The target is dihydroneopterin aldolase.

Target sequence: MPTDAQNACFEAGIKFGSLYHQFAGTPVSPESADSLARAIEESIANQPYCEAVRVTIRRDELEAALEDATADYTELTGRFLDVEMDIEYEGTAVQTKMEMEDGYPLMKLVSVEE

Starting minibinder sequence: QPPFEFDLNSFDLKLVEDEFKASISLLKTLIPGSISFDEIRSLASKLIRFVKATNGDLKITRAEFIEWVVSQ

This is the structural model for those sequences.
């Protein structure tokens, strides 16, 4: 039977993967970045076990990507995205954050508090 | 478009591939030792083949998924 820490890690991973699966590829501009970040947070924060979710879309990285482009938007990818997610499962809390590893977004465990 | 709301007590690995890779990463960091992204990708492939061979589809429960990952 899974432990509470294992269940919390499962929940964090599922929520992050769903976040990335659902929102990666969404058109985003420096002007729309903050609105999109808040929408992503709201889509996840109401889900069971989610204590907090913090999403930042890096406007400086968006501006750099658009520097000599003819378009004023790009597609949201992990390059532009910072995610931190705190999950509580049956009294056990885990803190997680997104890291890009070999061009792929993975959630990493920051801490476990039982 | 509504938030992510599917039931995680039983899920189809094909539909949630990114989700279970993220969960594999977090679950393996609870166990002593480090795991690389290549190892995570290998475990994900092994799990998919195992579930398909055993069940004839890609369905697995939450408990089965967690217990399988931890046992590897």
């Amino acid at each position: 039977m899974p432990t509470d820490a294992q269940n919390a890690c499962f929940e964090a991973g599922i929520k992050f993967g769903s976040l990335y699966h659902q929102f990666a590829g969404t058109p985003v501009s420096p002007e729309s970045a903050d609105s999109l970040a808040r929408a992503i947070e709201e889509s996840i924060a109401n889900q069971p076990y989610c204590e907090a979710v913090r999403v930042t879309i890096r406007r400086d990285e968006l501006e750099a990507a658009l520097e000599d482009a003819t378009a004023d938007y790009t597609e949201l990818t992990g390059r532009f995205l910072d995610v931190e997610m705190d999950i509580e499962y049956e009294g056990t809390a885990v803190q997680t954050k997104m890291e890009m590893e070999d061009g792929y977004p993975l959630m990493k465990l920051v801490s476990v508090e039982e | 478009q509504p938030p992510f709301e599917f039931d995680l007590n039983s899920f189809d690995l094909k539909l949630v591939e990114d989700e279970f890779k993220a969960s594999i990463s977090l679950l393996k960091t609870l166990i002593p030792g480090s795991i690389s992204f290549d190892e995570i990708r290998s475990l994900a492939s092994k799990l998919i083949r195992f579930v398909k061979a055993t069940n004839g589809d890609l369905k697995i429960t939450r408990a089965e998924f967690i217990e399988w990952v931890v046992s590897q």

All structures and outcomes reported here are computed predictions, and none has been tested experimentally.

As far as binding the target goes, L26V, in the binder's first helix, is predicted to be beneficial. Leu26 reaches target residues Cys9, Ala12, Thr96, Met107, Lys108 and Leu109, whereas Val26 touches only Cys9 and Met107. However, binder residues Asp18, Ser23 and Ser25 gain contacts with the target's His21, Gly13 and Leu106, respectively, suggesting that the shorter side chain lets the helix sit closer. This mutant becomes the current lead.

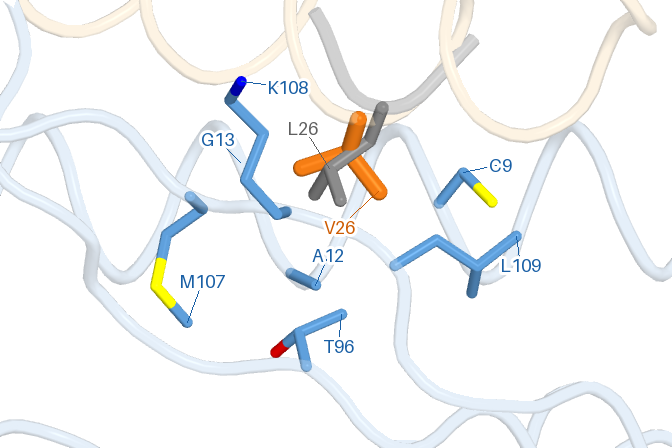
L26V is shown near target Cys9, Ala12, Thr96 and Met107, with the old side chain gray, the new one orange and target residues blue. Throughout, dashed lines are the polar contacts of just the one model drawn; the discussion ignores those that don't recur across predictions.

Binding is next evaluated for V26I, which hurts it in the prediction. Isoleucine restores contact with the target's Ala12 and Thr96, but binder residues Asp18, Ser23 and Leu30 lose their packing against target His21, Gly13 and Ala5. As with leucine, the extra bulk may prop the helix away from the surface. Val26 stays.

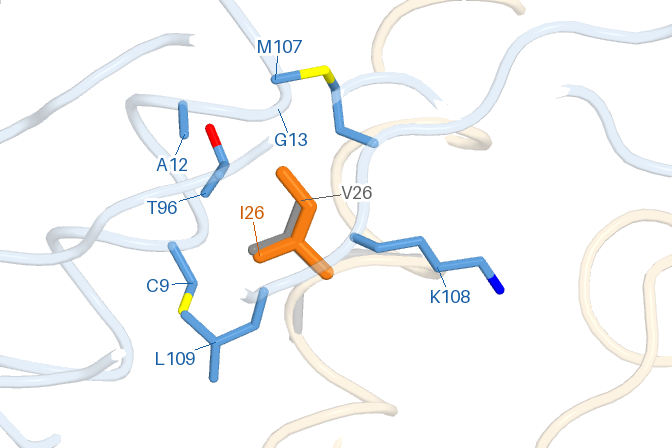
V26I is shown near target Cys9, Ala12, Thr96 and Met107.

Here E19Q and S23A, both in the first helix, are examined together. Predicted binding is enhanced by the pair. Glu19 lies against target Ile14, Gly17 and Ser18; the uncharged Gln19 keeps the Ile14 contact and hydrogen-bonds to that serine. Ala23 gives up Ser23's hydrogen bonding to the target backbone at Phe10 and Ile14 but still rests on Gly13. Binder Leu15 and Arg62 also pick up contacts with target Ser18 and Tyr89. Lower polarity may suit this largely nonpolar patch, although neither replacement can be credited alone. Both enter the current lead.

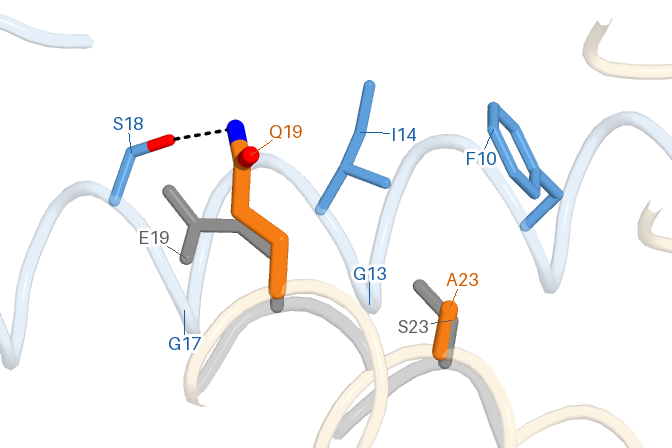
E19Q and S23A are shown with target Phe10, Gly13, Ile14, Gly17 and Ser18.

For modelled binding, D18S is beneficial. The binder's Asp18 hydrogen-bonds to target His21 and Tyr104 and touches Gly17. Its shorter successor, serine, lies against Gly17 and bonds to its backbone. Farther along the same helix, binder Thr29 now meets target Lys108 and hydrogen-bonds to the Leu109 backbone. A small polar group plausibly fits better over a glycine, which leaves the main chain accessible. The replacement is carried forward.

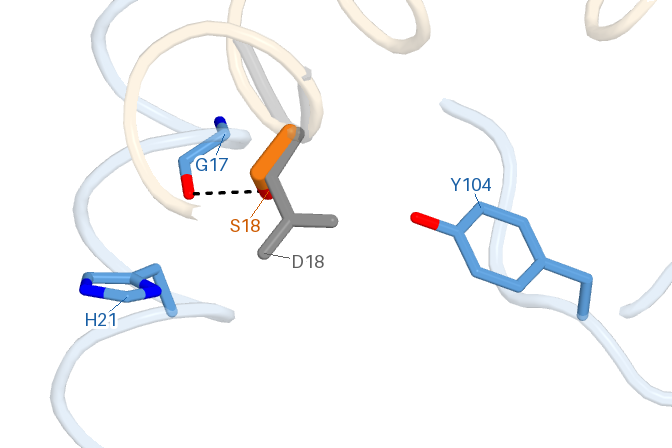
D18S is shown with target Gly17, His21 and Tyr104.

Evaluation of L15E, also in the first helix, indicates that it hurts predicted binding. Leu15 rests on the target's Ser18 and His21. Glu15 keeps the histidine contact and forms a hydrogen bond with the serine, while binder Ala23 gains contact with target Ile14. These contacts do not account for the decline, and the current lead is unchanged.

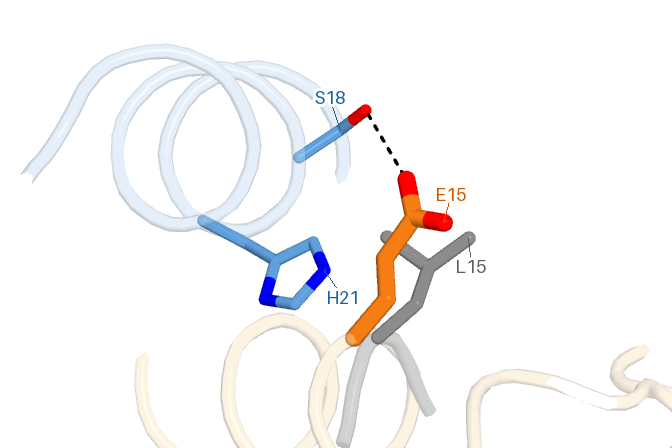
L15E is shown beside target Ser18 and His21.

The next mutant carries P32S, at the end of the first helix. Computed binding is enhanced by it. Neither proline nor serine makes lasting contact with the target, and binder Ser25 and Phe37 both lose touch with target Leu106. Removing proline may relax the local backbone, but the contacts offer no explanation. Ser32 joins the current lead.

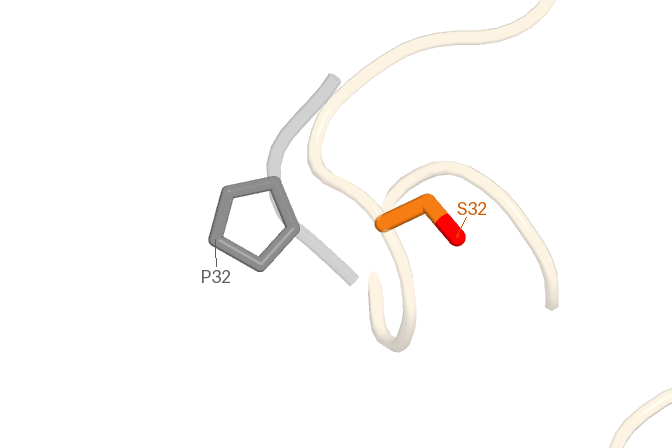
P32S is shown with no target residue near enough to be drawn.

In terms of expected binding, the loop replacement D12Q is neutral. Binder Asp12 touches and hydrogen-bonds to target His21, whereas Gln12 has no persistent partner. Meanwhile, binder Phe37 regains target Leu106. Either the histidine bond contributes little or its loss is offset. Asp12 is retained.

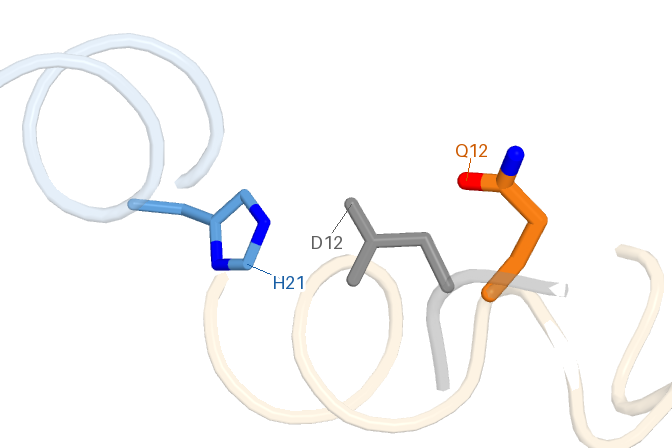
D12Q is shown near target His21.

Binding is evaluated for I66V, in the third helix, which neither helps nor hurts in the model. Valine preserves isoleucine's contacts with target Pro2, Gln6 and Phe10 but no longer reaches Asn7, and binder Arg62 gains a hydrogen bond to target Tyr89. Either branched hydrophobic residue appears adequate here. The current lead keeps Ile66.

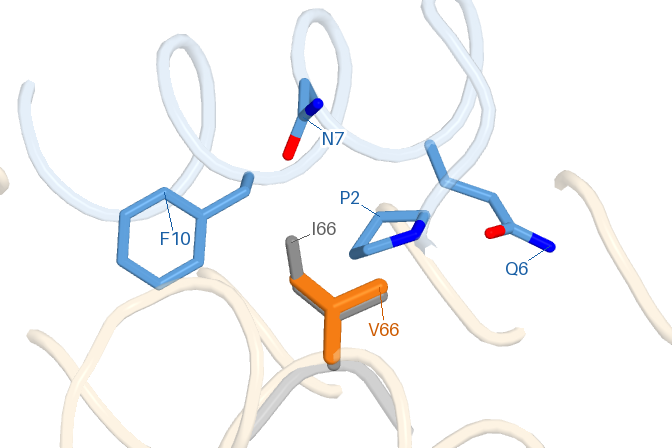
I66V is shown with target Pro2, Gln6, Asn7 and Phe10.

Here L15E is examined again, now with F20M and K21E in the same helix. Predicted binding is enhanced by the combination. As before, Glu15 bonds to target Ser18 and lies against His21. Binder position 20 has no regular target contact with either side chain, and Glu21 loses Lys21's faint contact with target Tyr104. Binder Phe37 recovers target Leu106. Since L15E alone was unfavorable in an earlier lead, its effect may depend on context, or the other replacements may outweigh it. The contacts do not settle this, and all three are carried forward.

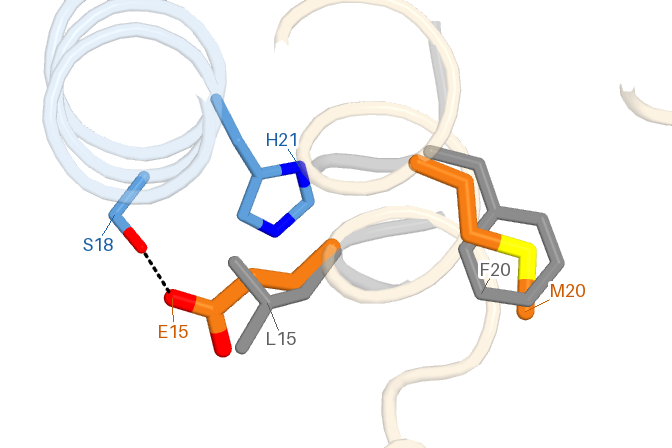
L15E and F20M are shown with target Ser18 and His21.

As far as predicted binding goes, F37Y, in the second helix, is neutral. Both rings lie against the target's Tyr104 and Leu106, and the added hydroxyl makes no new hydrogen bond with the target. The shared aromatic ring seems sufficient, and Phe37 remains.

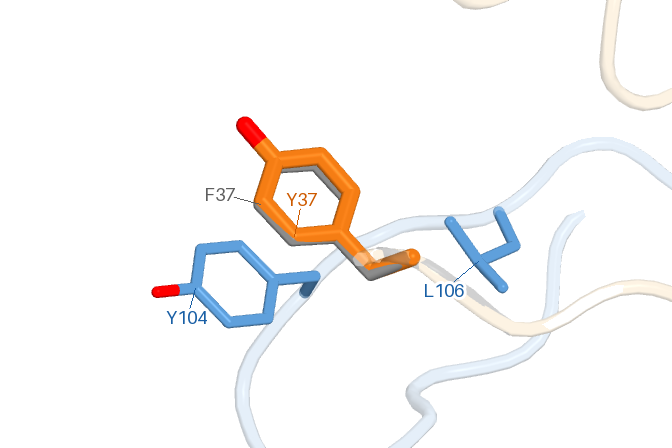
F37Y is shown against target Tyr104 and Leu106.

Evaluation of L27W shows that it severely hurts modelled binding. Leu27, in the first helix, fits against target Gln6 and Cys9. With tryptophan, the binder cannot be placed reliably on the target, so its new contacts are unknown. The indole ring is probably too large for the space beside the target helix. The mutant is set aside.

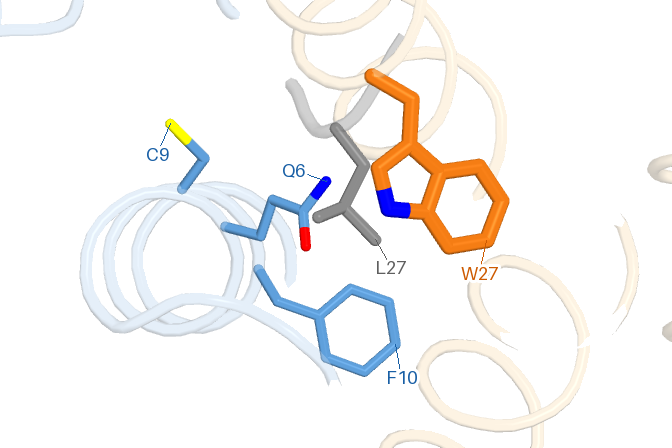
L27W is shown near target Gln6, Cys9 and Phe10.

The following mutant carries Q19Y. Predicted binding is greatly diminished by it. Gln19 lies over target Ile14 and Gly17 and hydrogen-bonds to target Ser18. Tyrosine covers these residues and extends to His21, but makes no such bond. Binder Asp12 loses its hold on target His21, and binder Glu15 loses its bond to the serine, although binder Ala23 gains target Ile14. The ring appears to disrupt this polar network, and Gln19 is kept.

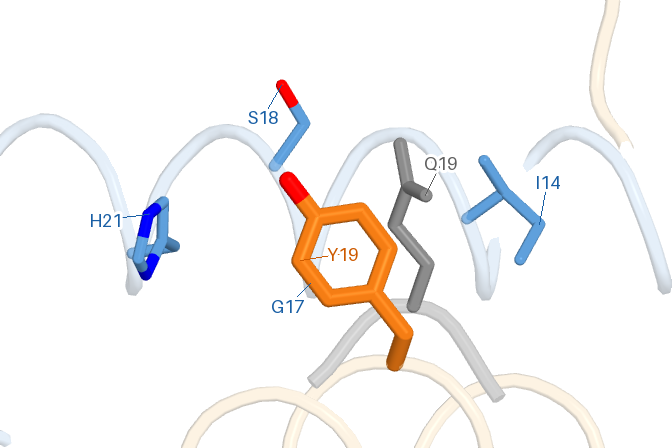
Q19Y is shown with target Ile14, Gly17, Ser18 and His21.

With respect to computed binding, Q1E is neutral. Neither side chain at the binder's N-terminus engages the target consistently, so the added charge probably faces solvent. The current lead is unchanged.

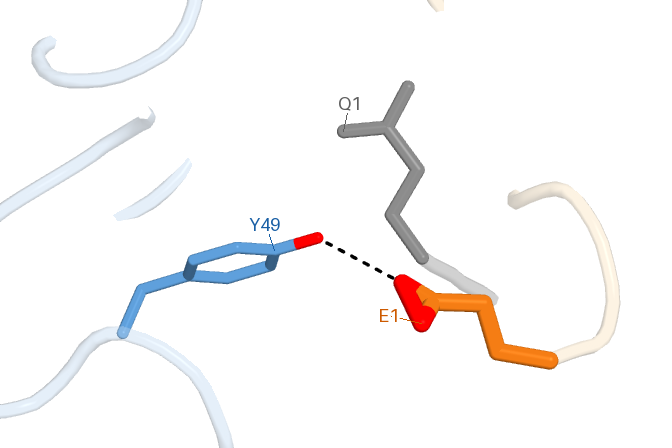
Q1E is shown near target Tyr49, with the old binder overlaid on the new pose.

Binding is evaluated for the loop replacement I35A, which is predicted neither to help nor to hurt. Ile35 only grazes target Glu101 and Leu106, and alanine brushes these and Lys108. Such marginal contacts presumably contribute little. Ile35 stays.

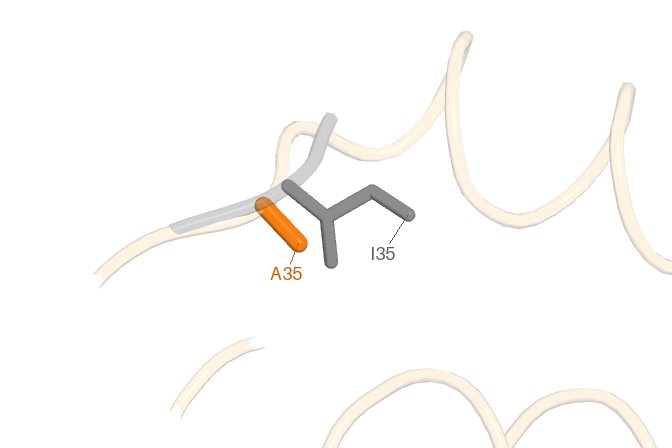
I35A is shown with no target residue within drawing range.

Here F4Y, Q19H and L30R are examined together. Expected binding is diminished by the set. Phe4, in the binder's N-terminal loop, lies on target Phe10 and Ile14, whereas Tyr4 only skims target Lys15 and Gln47. His19 retains the Ile14 and Gly17 contacts and bonds to the backbone of target Ser18. Leu30 nestles among target Ala5, Gln6, Cys9 and Leu109, but Arg30 scarcely reaches Leu109. Binder Leu8 and Phe11 move onto target Ile14 and Phe10, while binder Phe6 leaves Phe10 and Asp12 leaves target His21. Lost hydrophobic packing is a plausible cause, but no replacement is isolated. None is kept.

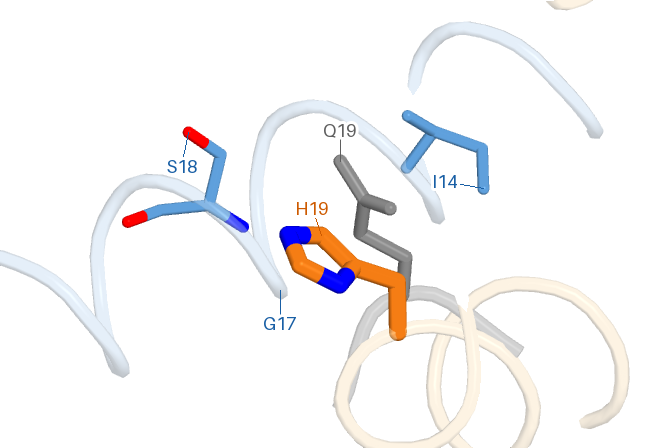
Q19H is shown with target Ile14, Gly17 and Ser18.

For predicted binding, the combination of Q1L, Q19I and L27V is strongly detrimental. Leu1, like Gln1, stays clear of the target. Ile19 touches only target Ile14 and has no side-chain group that can bond to target Ser18. Val27 keeps target Cys9 but trades Gln6 for Phe10. The binder shifts position, and its Phe4, Phe6 and Asp12 lose interactions with target Ile14, Phe10 and His21, respectively. The replacements at positions 19 and 27 are the likelier causes, though their effects cannot be separated. The current lead stands.

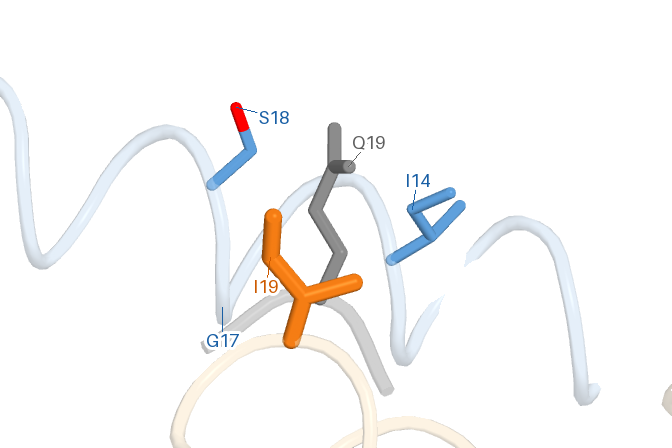
Q19I is shown with target Ile14, Gly17 and Ser18.

The best design overall carries L15E, D18S, E19Q, F20M, K21E, S23A, L26V and P32S. It is predicted to bind far better than the starting design, with a confidently modelled interface.

Final sequence: QPPFEFDLNSFDLKEVESQMEAAISVLKTLISGSISFDEIRSLASKLIRFVKATNGDLKITRAEFIEWVVSQ

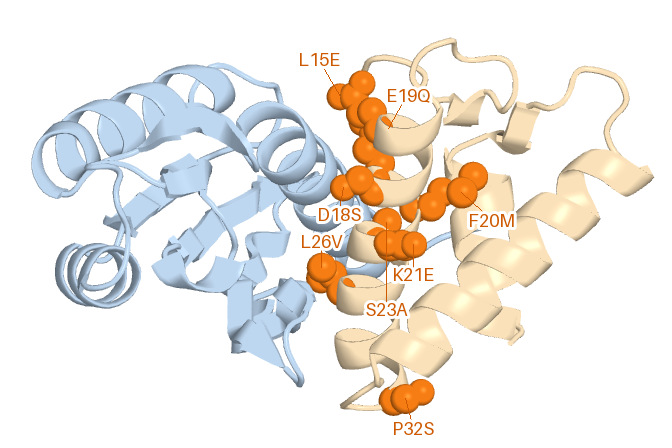
The final complex is shown with the target pale blue, the binder pale orange and side chains differing from the start as orange spheres.

The predictions favor a binder whose first helix lies close against the target helix from Ala5 to His21 and the strand around Met107. Along that binder helix, they favor small side chains: serine at 18, valine rather than leucine or isoleucine at 26, and alanine at 23, the last tested only alongside E19Q. Glutamine at 19 is preferred, probably because it bonds to target Ser18 without crowding its neighbors. Leucines at binder positions 27 and 30 cover the patch around target Cys9, and binder Ser25 and Thr29 bond to the strand's backbone.

Around this core, binder Phe4, Phe6, Phe65 and Ile66 or Val66 supply hydrophobic cover for target Phe10, binder Arg62 pairs with target Glu11, and either phenylalanine or tyrosine at 37 meets target Tyr104 and Leu106. Binder positions 1, 12 and 35 tolerate the single replacements tried. The predictions argue most strongly against tryptophan at 27 and tyrosine at 19. Less certainly, because the evidence comes from combined mutants, they also discourage isoleucine or histidine at 19, valine at 27, and more polar side chains at 4 and 30.